# Binder design against the MIP18 family-like domain-containing protein

Target, the MIP18 family-like domain-containing protein: MNENERIKKEVISVLRQIYDPEIPVSVYDLGFIYDVAVENGNVKIAMTLTVPGCPLHQMITKQVEQGVRAIGGVKDVEVALTFDPPWTPDRITEEGKKLLRSYGYRI

Starting minibinder: QILKNIETFLLNIDGYLIVLTFMRFKSGKEKLNVYISNEESMSKKERKKVMKKIKKEIKKKRKEFEKLYPQ

A model of the two together, with the target as the first chain:
């Protein structure tokens, strides 16, 4: 596994530990992560959020930035918040659906 | 067809995941998309109850959308 692949794997692990403030499922398993790119220790993340309001957007994107920056070999982190394309529930991972079912969701 | 504003609300109504997506396009057109998880399992009676609750939430979230993005 090369360095970029190791960092990308660790980024995904971090993203699975950052939770939506309203739904107890990670931003990764809710399907909010549109892309993760790693190049020479530079990490670029494209993601969306369904929470309203700029302060909540900043809180979550800062958690992502801080968590990813702590990964060994990471030099810089860019988190791009986007709403295009619109998020749809089809993006929820199978693990996300299992968690939602365990919380009593009929999904 | 070019988006100007969008907000998505995830709700739990009677255990169903409800997703409300409010869209305003640069043309001035508006669209509301409503997703209901596991809709096919609902009886007619249950669907009527859930839809009544969804309509209440739509009114509430539309006000929130207008507050975020005044015309």
């Amino acid at each position: 596994m090369n360095e970029n692949e190791r960092i990308k794997k660790e980024v995904i692990s971090v993203l699975r530990q950052i939770y939506d403030p309203e739904i107890p499922v990670s931003v990764y398993d809710l399907g909010f992560i549109y892309d993760v790119a790693v190049e020479n220790g530079n990490v670029k993340i494209a993601m969306t959020l369904t929470v309203p309001g700029c302060p909540l957007h900043q809180m979550i994107t800062k958690q992502v930035e801080q968590g990813v920056r702590a990964i060994g070999g990471v030099k810089d982190v860019e988190v791009a918040l986007t709403f295009d394309p619109p998020w749809t529930p089809d993006r929820i991972t199978e693990e996300g659906k299992k968690l939602l079912r365990s919380y009593g969701y009929r999904i | 067809q070019i988006l100007k504003n969008i907000e998505t609300f995830l709700l739990n109504i009677d255990g169903y995941l409800i997703v409300l997506t409010f869209m305003r396009f640069k043309s001035g057109k508006e669209k509301l998309n409503v997703y209901i998880s596991n809709e096919e399992s609902m009886s007619k009676k249950e669907r009527k109850k859930v839809m009544k609750k969804i309509k209440k939430e739509i009114k509430k979230k539309r006000k929130e959308f207008e507050k975020l993005y005044p015309q």

Nothing was measured experimentally; all structures and binding effects were computational predictions.

## Round 1: Tyr16→Asp/Glu46→Asp

The predicted effect of Tyr16→Asp/Glu46→Asp was to weaken binding greatly. In the starting binder, Tyr16 on the second strand lay against target Arg106 and hydrogen-bonded to it, while Glu46 on the helix formed a salt bridge with the same arginine. The variant could not be placed reliably on the target. Aspartate complements arginine's charge but lacks tyrosine's ring and glutamate's reach, and either loss may have mattered.

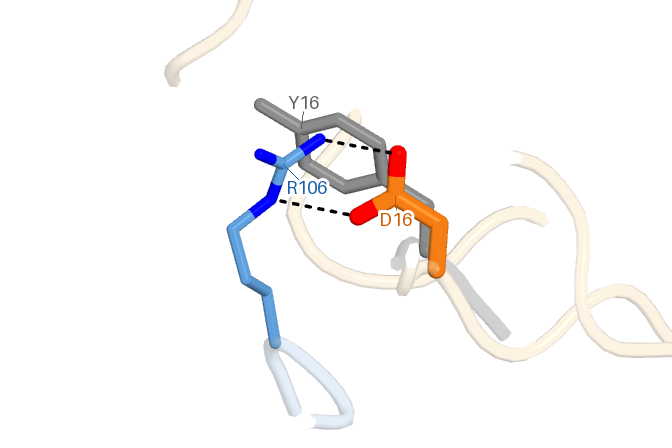
Tyr16→Asp beside target Arg106, with the old side chain gray, the new one orange and target residues blue. Only one of the repeated predictions is pictured each time, with dashes for its possible hydrogen bonds; the description keeps to bonds found in a majority of the models.

## Round 2: Ser37→Pro

The Ser37→Pro variant's affinity was estimated to be far lower than that of the starting design. Binder Ser37, in a loop, had hydrogen-bonded to the backbone of target Arg106 and touched Ile107. With proline, no dependable complex emerged. Proline cannot donate a hydrogen bond and restricts the backbone, which this particular sequence apparently could not accommodate.

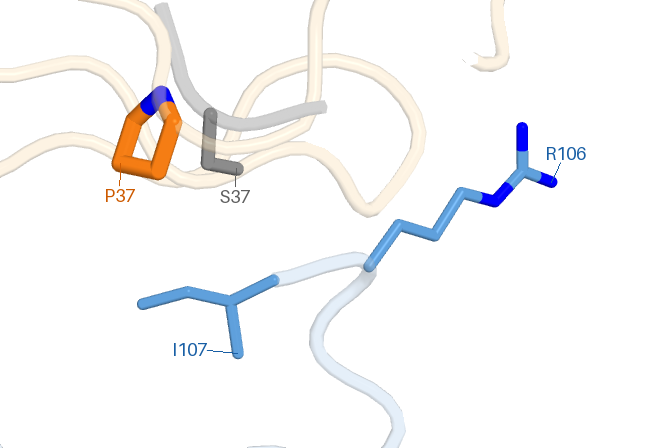
Ser37→Pro, overlaid on the earlier design's pose, with target Arg106 and Ile107.

## Round 3: Glu7→His/Glu46→Gln

With Glu7→His/Glu46→Gln in place, modelled binding was much weaker than for the starting design. Glu7, on the binder's first strand, had only grazed target Val51 and Pro52. Glutamine at binder position 46 kept glutamate's length but removed the charge that paired with target Arg106. The variant's position was uncertain; the missing salt bridge was a plausible cause, although the histidine could not be excluded.

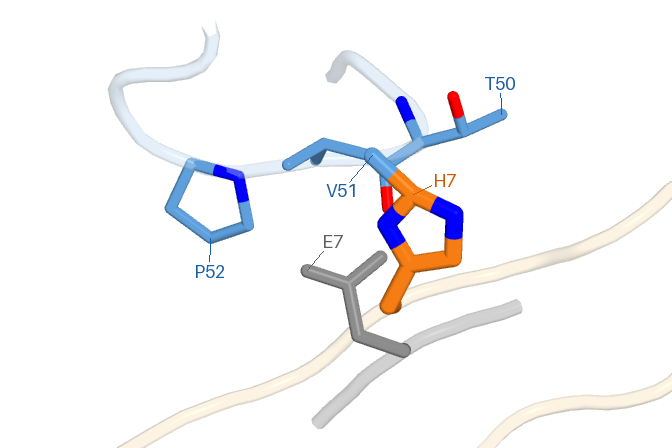
Glu7→His with target Thr50, Val51 and Pro52.

## Round 4: Gly15→Glu/Leu17→Ile

Should Gly15→Glu/Leu17→Ile be made, recognition of the target was expected to deteriorate sharply. Binder Gly15, in a loop, had made a main-chain hydrogen bond with the backbone of target Arg106, and binder Leu17 had rested against target Tyr105. No convincing bound arrangement remained. Glycine allows backbone angles that other residues resist, and isoleucine branches closer to the backbone than leucine, so either replacement could have disturbed the fit.

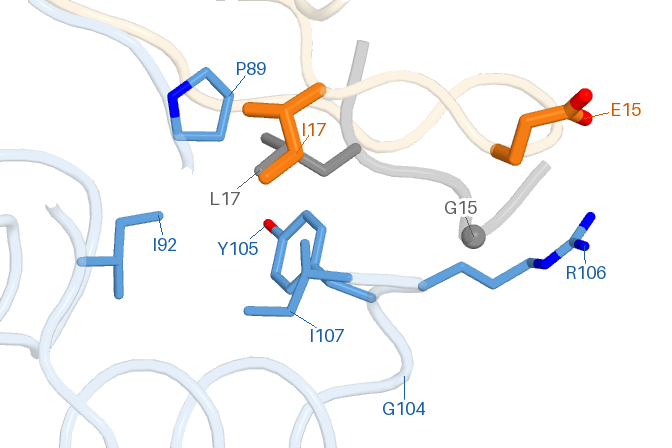
Gly15→Glu/Leu17→Ile with target residues including Tyr105, Arg106 and Ile107.

## Round 5: Asn12→Tyr

Against the target, Asn12→Tyr made for a far worse predicted binder. Asn12, on the binder's first strand, had sat against target Tyr105. Aromatic rings can stack favorably, but this variant had no well-defined placement. Perhaps a large, rigid ring did not fit where the small amide had been.

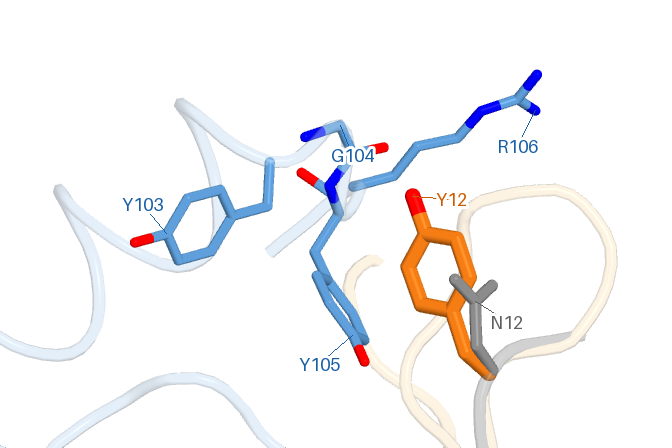
Asn12→Tyr, overlaid on the earlier design's pose, with target Tyr103, Gly104, Tyr105 and Arg106.

## Round 6: Tyr16→Glu

The Tyr16→Glu variant's computed affinity decreased steeply. This time binder Glu46 was intact, so replacing Tyr16 alone was enough to leave the binding geometry unresolved. An aromatic face offers arginine a broad surface to lie against, and a negative charge seemed a poor substitute for that contact with target Arg106.

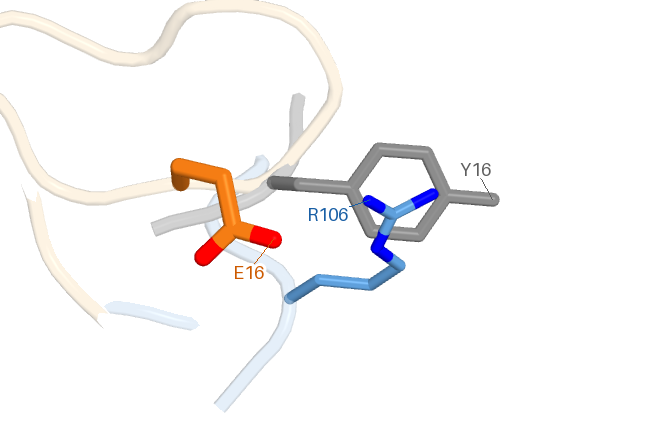
Tyr16→Glu with target Arg106.

## Round 7: Asn38→Tyr

What Asn38→Tyr did to predicted binding was weaken it severely. Asn38, in a binder loop, had made only glancing contact with target Arg106 and Ile107, yet the variant yielded no trustworthy complex. Those light contacts did not explain so large a loss.

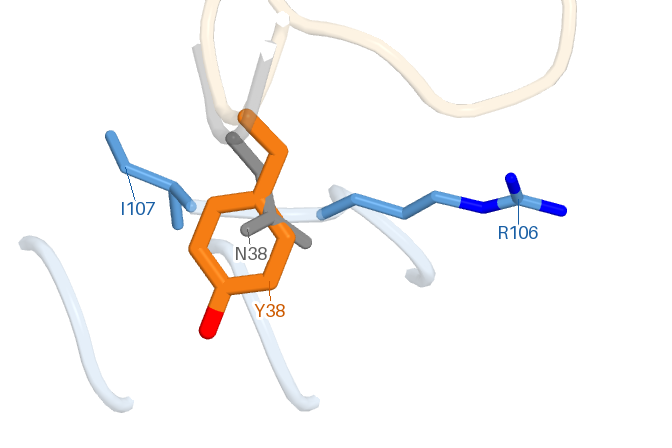
Asn38→Tyr with target Arg106 and Ile107.

## Round 8: Leu17→Glu

The affinity of the Leu17→Glu variant was estimated to be far below that of the starting design. Leu17, on the binder's second strand, had presented a nonpolar surface to target Tyr105. The glutamate version could not be positioned with any certainty. Burying a carboxylate costs it favorable interactions with water, and this largely hydrophobic patch probably offered little in return.

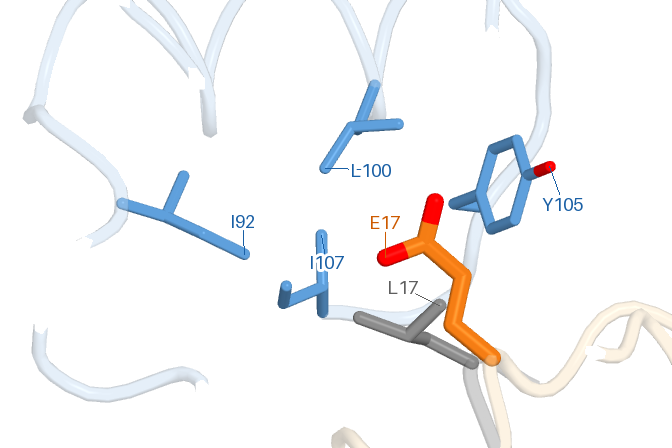
Leu17→Glu, overlaid on the earlier design's pose, with target Ile92, Leu100, Tyr105 and Ile107.

## Round 9: Leu3→Trp

With Leu3→Trp in place, binding was predicted to be weaker than for the starting design. Leu3, in a loop near the binder's N-terminus, had leaned on target Pro86. Tryptophan often pairs well with proline, but here the bound arrangement became uncertain, possibly because the indole was too bulky.

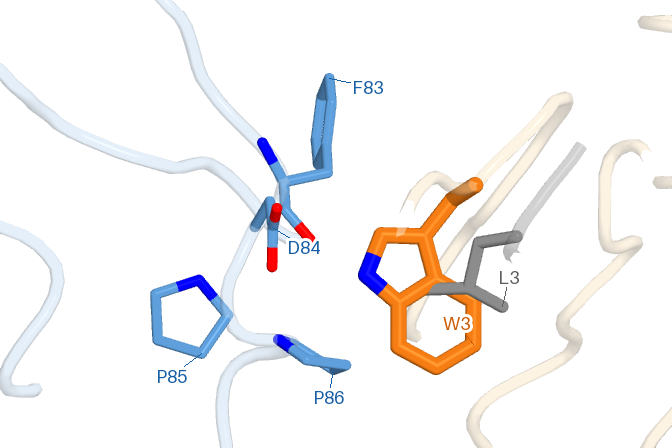
Leu3→Trp with target Phe83, Asp84, Pro85 and Pro86.

## Round 10: Leu3→Phe

Were Leu3→Phe made, recognition of the target was expected to deteriorate greatly. Again an aromatic ring replaced the leucine beside target Pro86, and again no reliable placement followed. Phenylalanine is smaller than tryptophan yet fared worse, so shape seemed a likelier explanation than size alone. The starting sequence remained the best design so far.

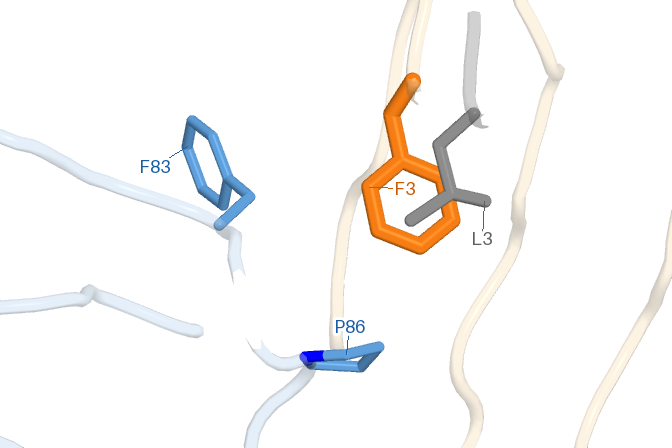
Leu3→Phe with target Phe83 and Pro86.

## Round 11: Asn12→Lys/Leu68→Glu

Asn12→Lys/Leu68→Glu made for a far better predicted binder. Binder Lys12 kept the contact with target Tyr105 and added a hydrogen bond to the backbone of target Tyr103. Lysine's flexible hydrocarbon chain can lie along a ring while its amino group reaches a carbonyl. On the binder's helix, Leu68 had brushed target Pro52 and Gly53, whereas Glu68 brushed only Gly53.

The contacts pointed toward the lysine, but neither replacement was tested alone. Both were carried forward into the new best design so far.

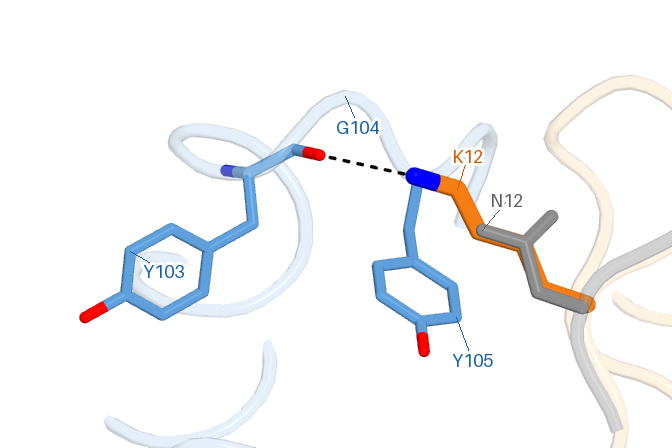
Asn12→Lys with target Tyr103, Gly104 and Tyr105.

## Round 12: Leu10→Val/Gly15→Val

The Leu10→Val/Gly15→Val variant's modelled affinity fell far below that of the best design so far. Leu10, on the binder's first strand, had nestled among target Ile23, Thr50 and Trp87, while binder Gly15 had bonded to the backbone of target Arg106. No credible complex was obtained. Valine may have been too short at position 10, too restrictive for the loop at position 15, or both.

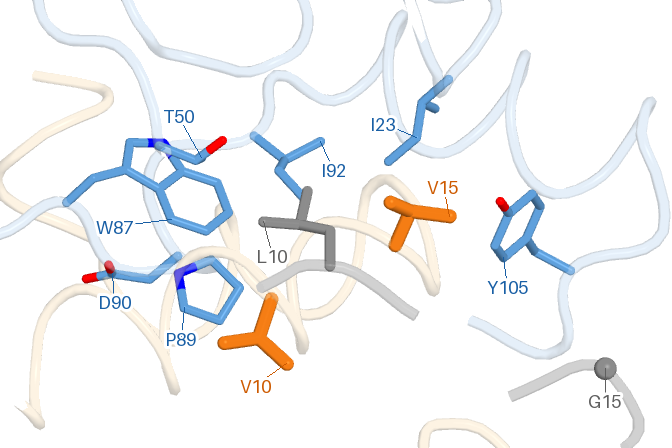
Leu10→Val/Gly15→Val, overlaid on the earlier design's pose, with target residues including Ile23, Thr50, Trp87 and Tyr105.

## Round 13: Lys12→Tyr/Asn38→Glu

The computed effect of Lys12→Tyr/Asn38→Glu was to weaken binding drastically. The pair removed the lysine that had reached the backbone of target Tyr103 and put an acid where binder Asn38 had skimmed target Arg106 and Ile107. The variant's orientation was left in doubt. The result agreed with round 5 in disfavoring tyrosine at position 12, although Glu38 may have contributed.

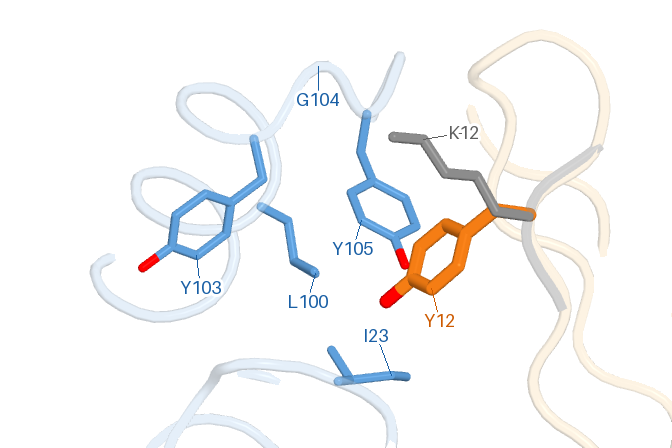
Lys12→Tyr, overlaid on the earlier design's pose, with target residues including Tyr103, Gly104 and Tyr105.

## Round 14: Leu10→Lys

The Leu10→Lys variant's affinity was estimated to be lower than that of the best design so far. Binder Lys10 still contacted target Ile23, Thr50 and Trp87, and it gained salt bridges with target Asp20 and Glu22 and a hydrogen bond to Thr50. These polar interactions presumably failed to repay the cost of drawing a charge out of water into a site that suited leucine. Leu10 was retained.

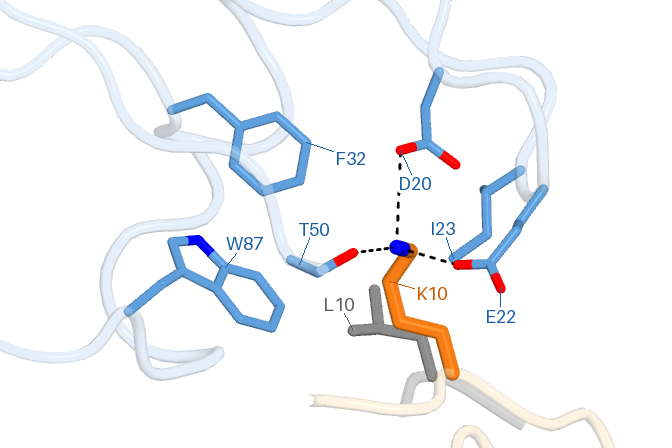
Leu10→Lys with target Asp20, Glu22, Ile23, Phe32, Thr50 and Trp87.

## Round 15: Thr21→Gln

With Thr21→Gln in place, predicted binding was stronger than for the best design so far. Thr21, on the binder's second strand, had made no lasting contact with the target, whereas Gln21 hydrogen-bonded to the backbone of target Trp87. The longer side chain probably carried its amide across a gap that threonine could not span. Gln21 was carried forward.

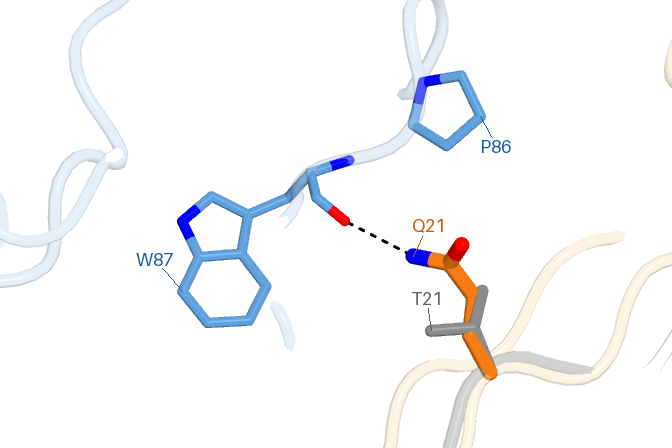
Thr21→Gln with target Pro86 and Trp87.

## Round 16: Tyr16→Trp/Ser37→Pro

Should Tyr16→Trp/Ser37→Pro be made, recognition of the target was expected to improve. Binder Trp16 lost tyrosine's hydrogen bond but kept an aromatic face against target Arg106. Binder Pro37 gave up serine's bond to the Arg106 backbone and touched target Pro89 as well as Ile107. Nearby, binder Asn38 now hydrogen-bonded to that backbone, and binder Tyr35 gained contact with target Thr88.

Ser37→Pro alone had fared very badly in round 2, so its effect seemed to depend on context, perhaps because Asn38 here took over serine's role. Whether Trp16 or the earlier replacements made the difference was not established. Both Trp16 and Pro37 were carried forward.

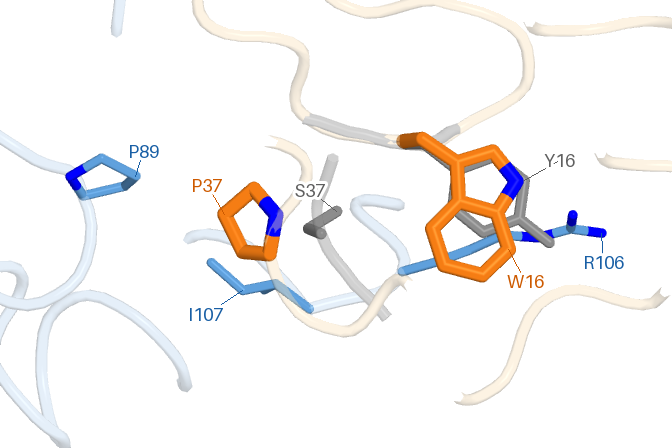
Tyr16→Trp/Ser37→Pro with target Pro89, Arg106 and Ile107.

## Round 17: Trp16→Asp/Met23→Tyr

Against the target, Trp16→Asp/Met23→Tyr was predicted to make for a much worse binder. Binder Asp16 formed a salt bridge with target Arg106, and binder Tyr23 settled against target Pro86, which methionine had scarcely reached. Binder Thr8 and Asp14 gained backbone hydrogen bonds with target Thr50 and Arg106, respectively, and binder Lys12 met target Gly104. However, binder Asn38 lost its hold on target Arg106 and Ile107.

As in rounds 1 and 6, an acid appeared unable to replace the ring at position 16, even with a salt bridge formed, though Tyr23's share was unknown. Neither replacement was kept.

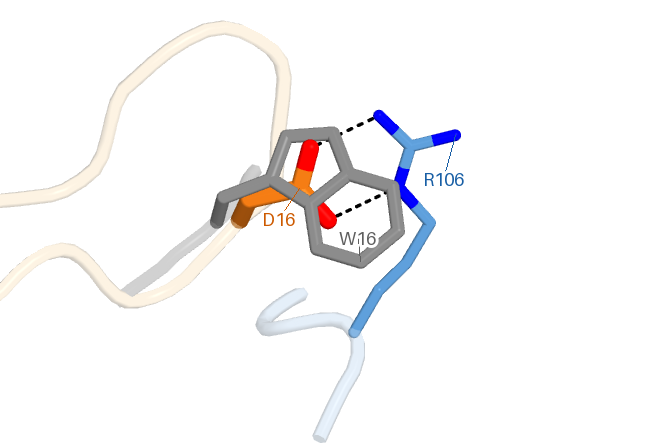
Trp16→Asp with target Arg106.

## Round 18: Gln21→Trp

The Gln21→Trp variant's predicted affinity dropped far below that of the best design so far. The amide that had bonded to the backbone of target Trp87 was gone, and no clear binding mode remained. Because threonine had been tolerated without that bond, crowding by the indole probably added to the loss.

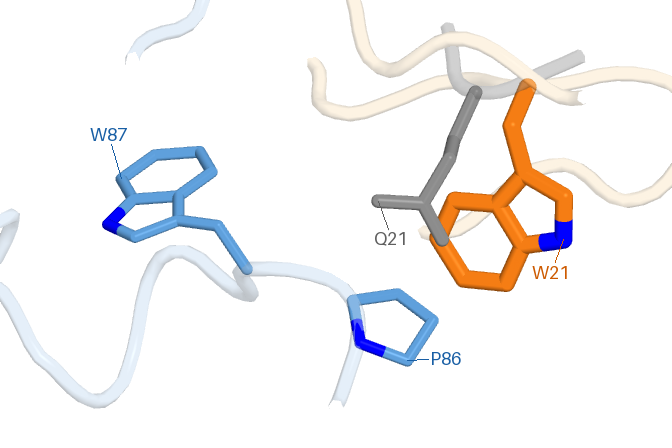
Gln21→Trp, overlaid on the earlier design's pose, with target Pro86 and Trp87.

## The best design and what the target favored

The best design overall came from round 16 and carried Asn12→Lys/Tyr16→Trp/Thr21→Gln/Ser37→Pro/Leu68→Glu. It was predicted to bind far better than the starting design, with a confidently modelled interface.

Final sequence: QILKNIETFLLKIDGWLIVLQFMRFKSGKEKLNVYIPNEESMSKKERKKVMKKIKKEIKKKRKEFEKEYPQ

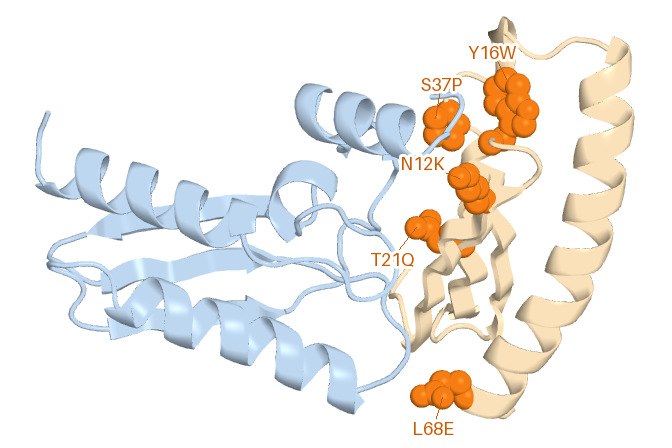
The whole final complex, with the target pale blue, the binder pale orange and side chains that differ from the start as orange spheres.

The predictions favored a largely nonpolar strand surface on the binder: Ile6 against target Phe83 and Pro86, Thr8 and Leu10 against target Thr50 and Trp87, Leu17 against target Tyr105, and Val19 and Tyr35 around target Pro89. Of these, only positions 10 and 17 were varied, and designs with leucine fared best at both.

Around target Arg106, they favored an aromatic ring at binder position 16, glycine at 15 for the backbone hydrogen bond, and glutamate at 46 for the salt bridge, although the last two were changed only in paired replacements. The best design also reached the target's backbone through the polar residues Lys12, Gln21 and Asn38. Proline at 37 was favored only alongside Trp16 and the other retained replacements.

The predictions argued against acids at binder positions 16 and 17, lysine at 10, and the aromatic replacements tried at 3, 12, 21 and 38. They favored keeping the nonpolar and aromatic contacts and adding hydrogen bonds to the target's backbone over trading those side chains for new salt bridges.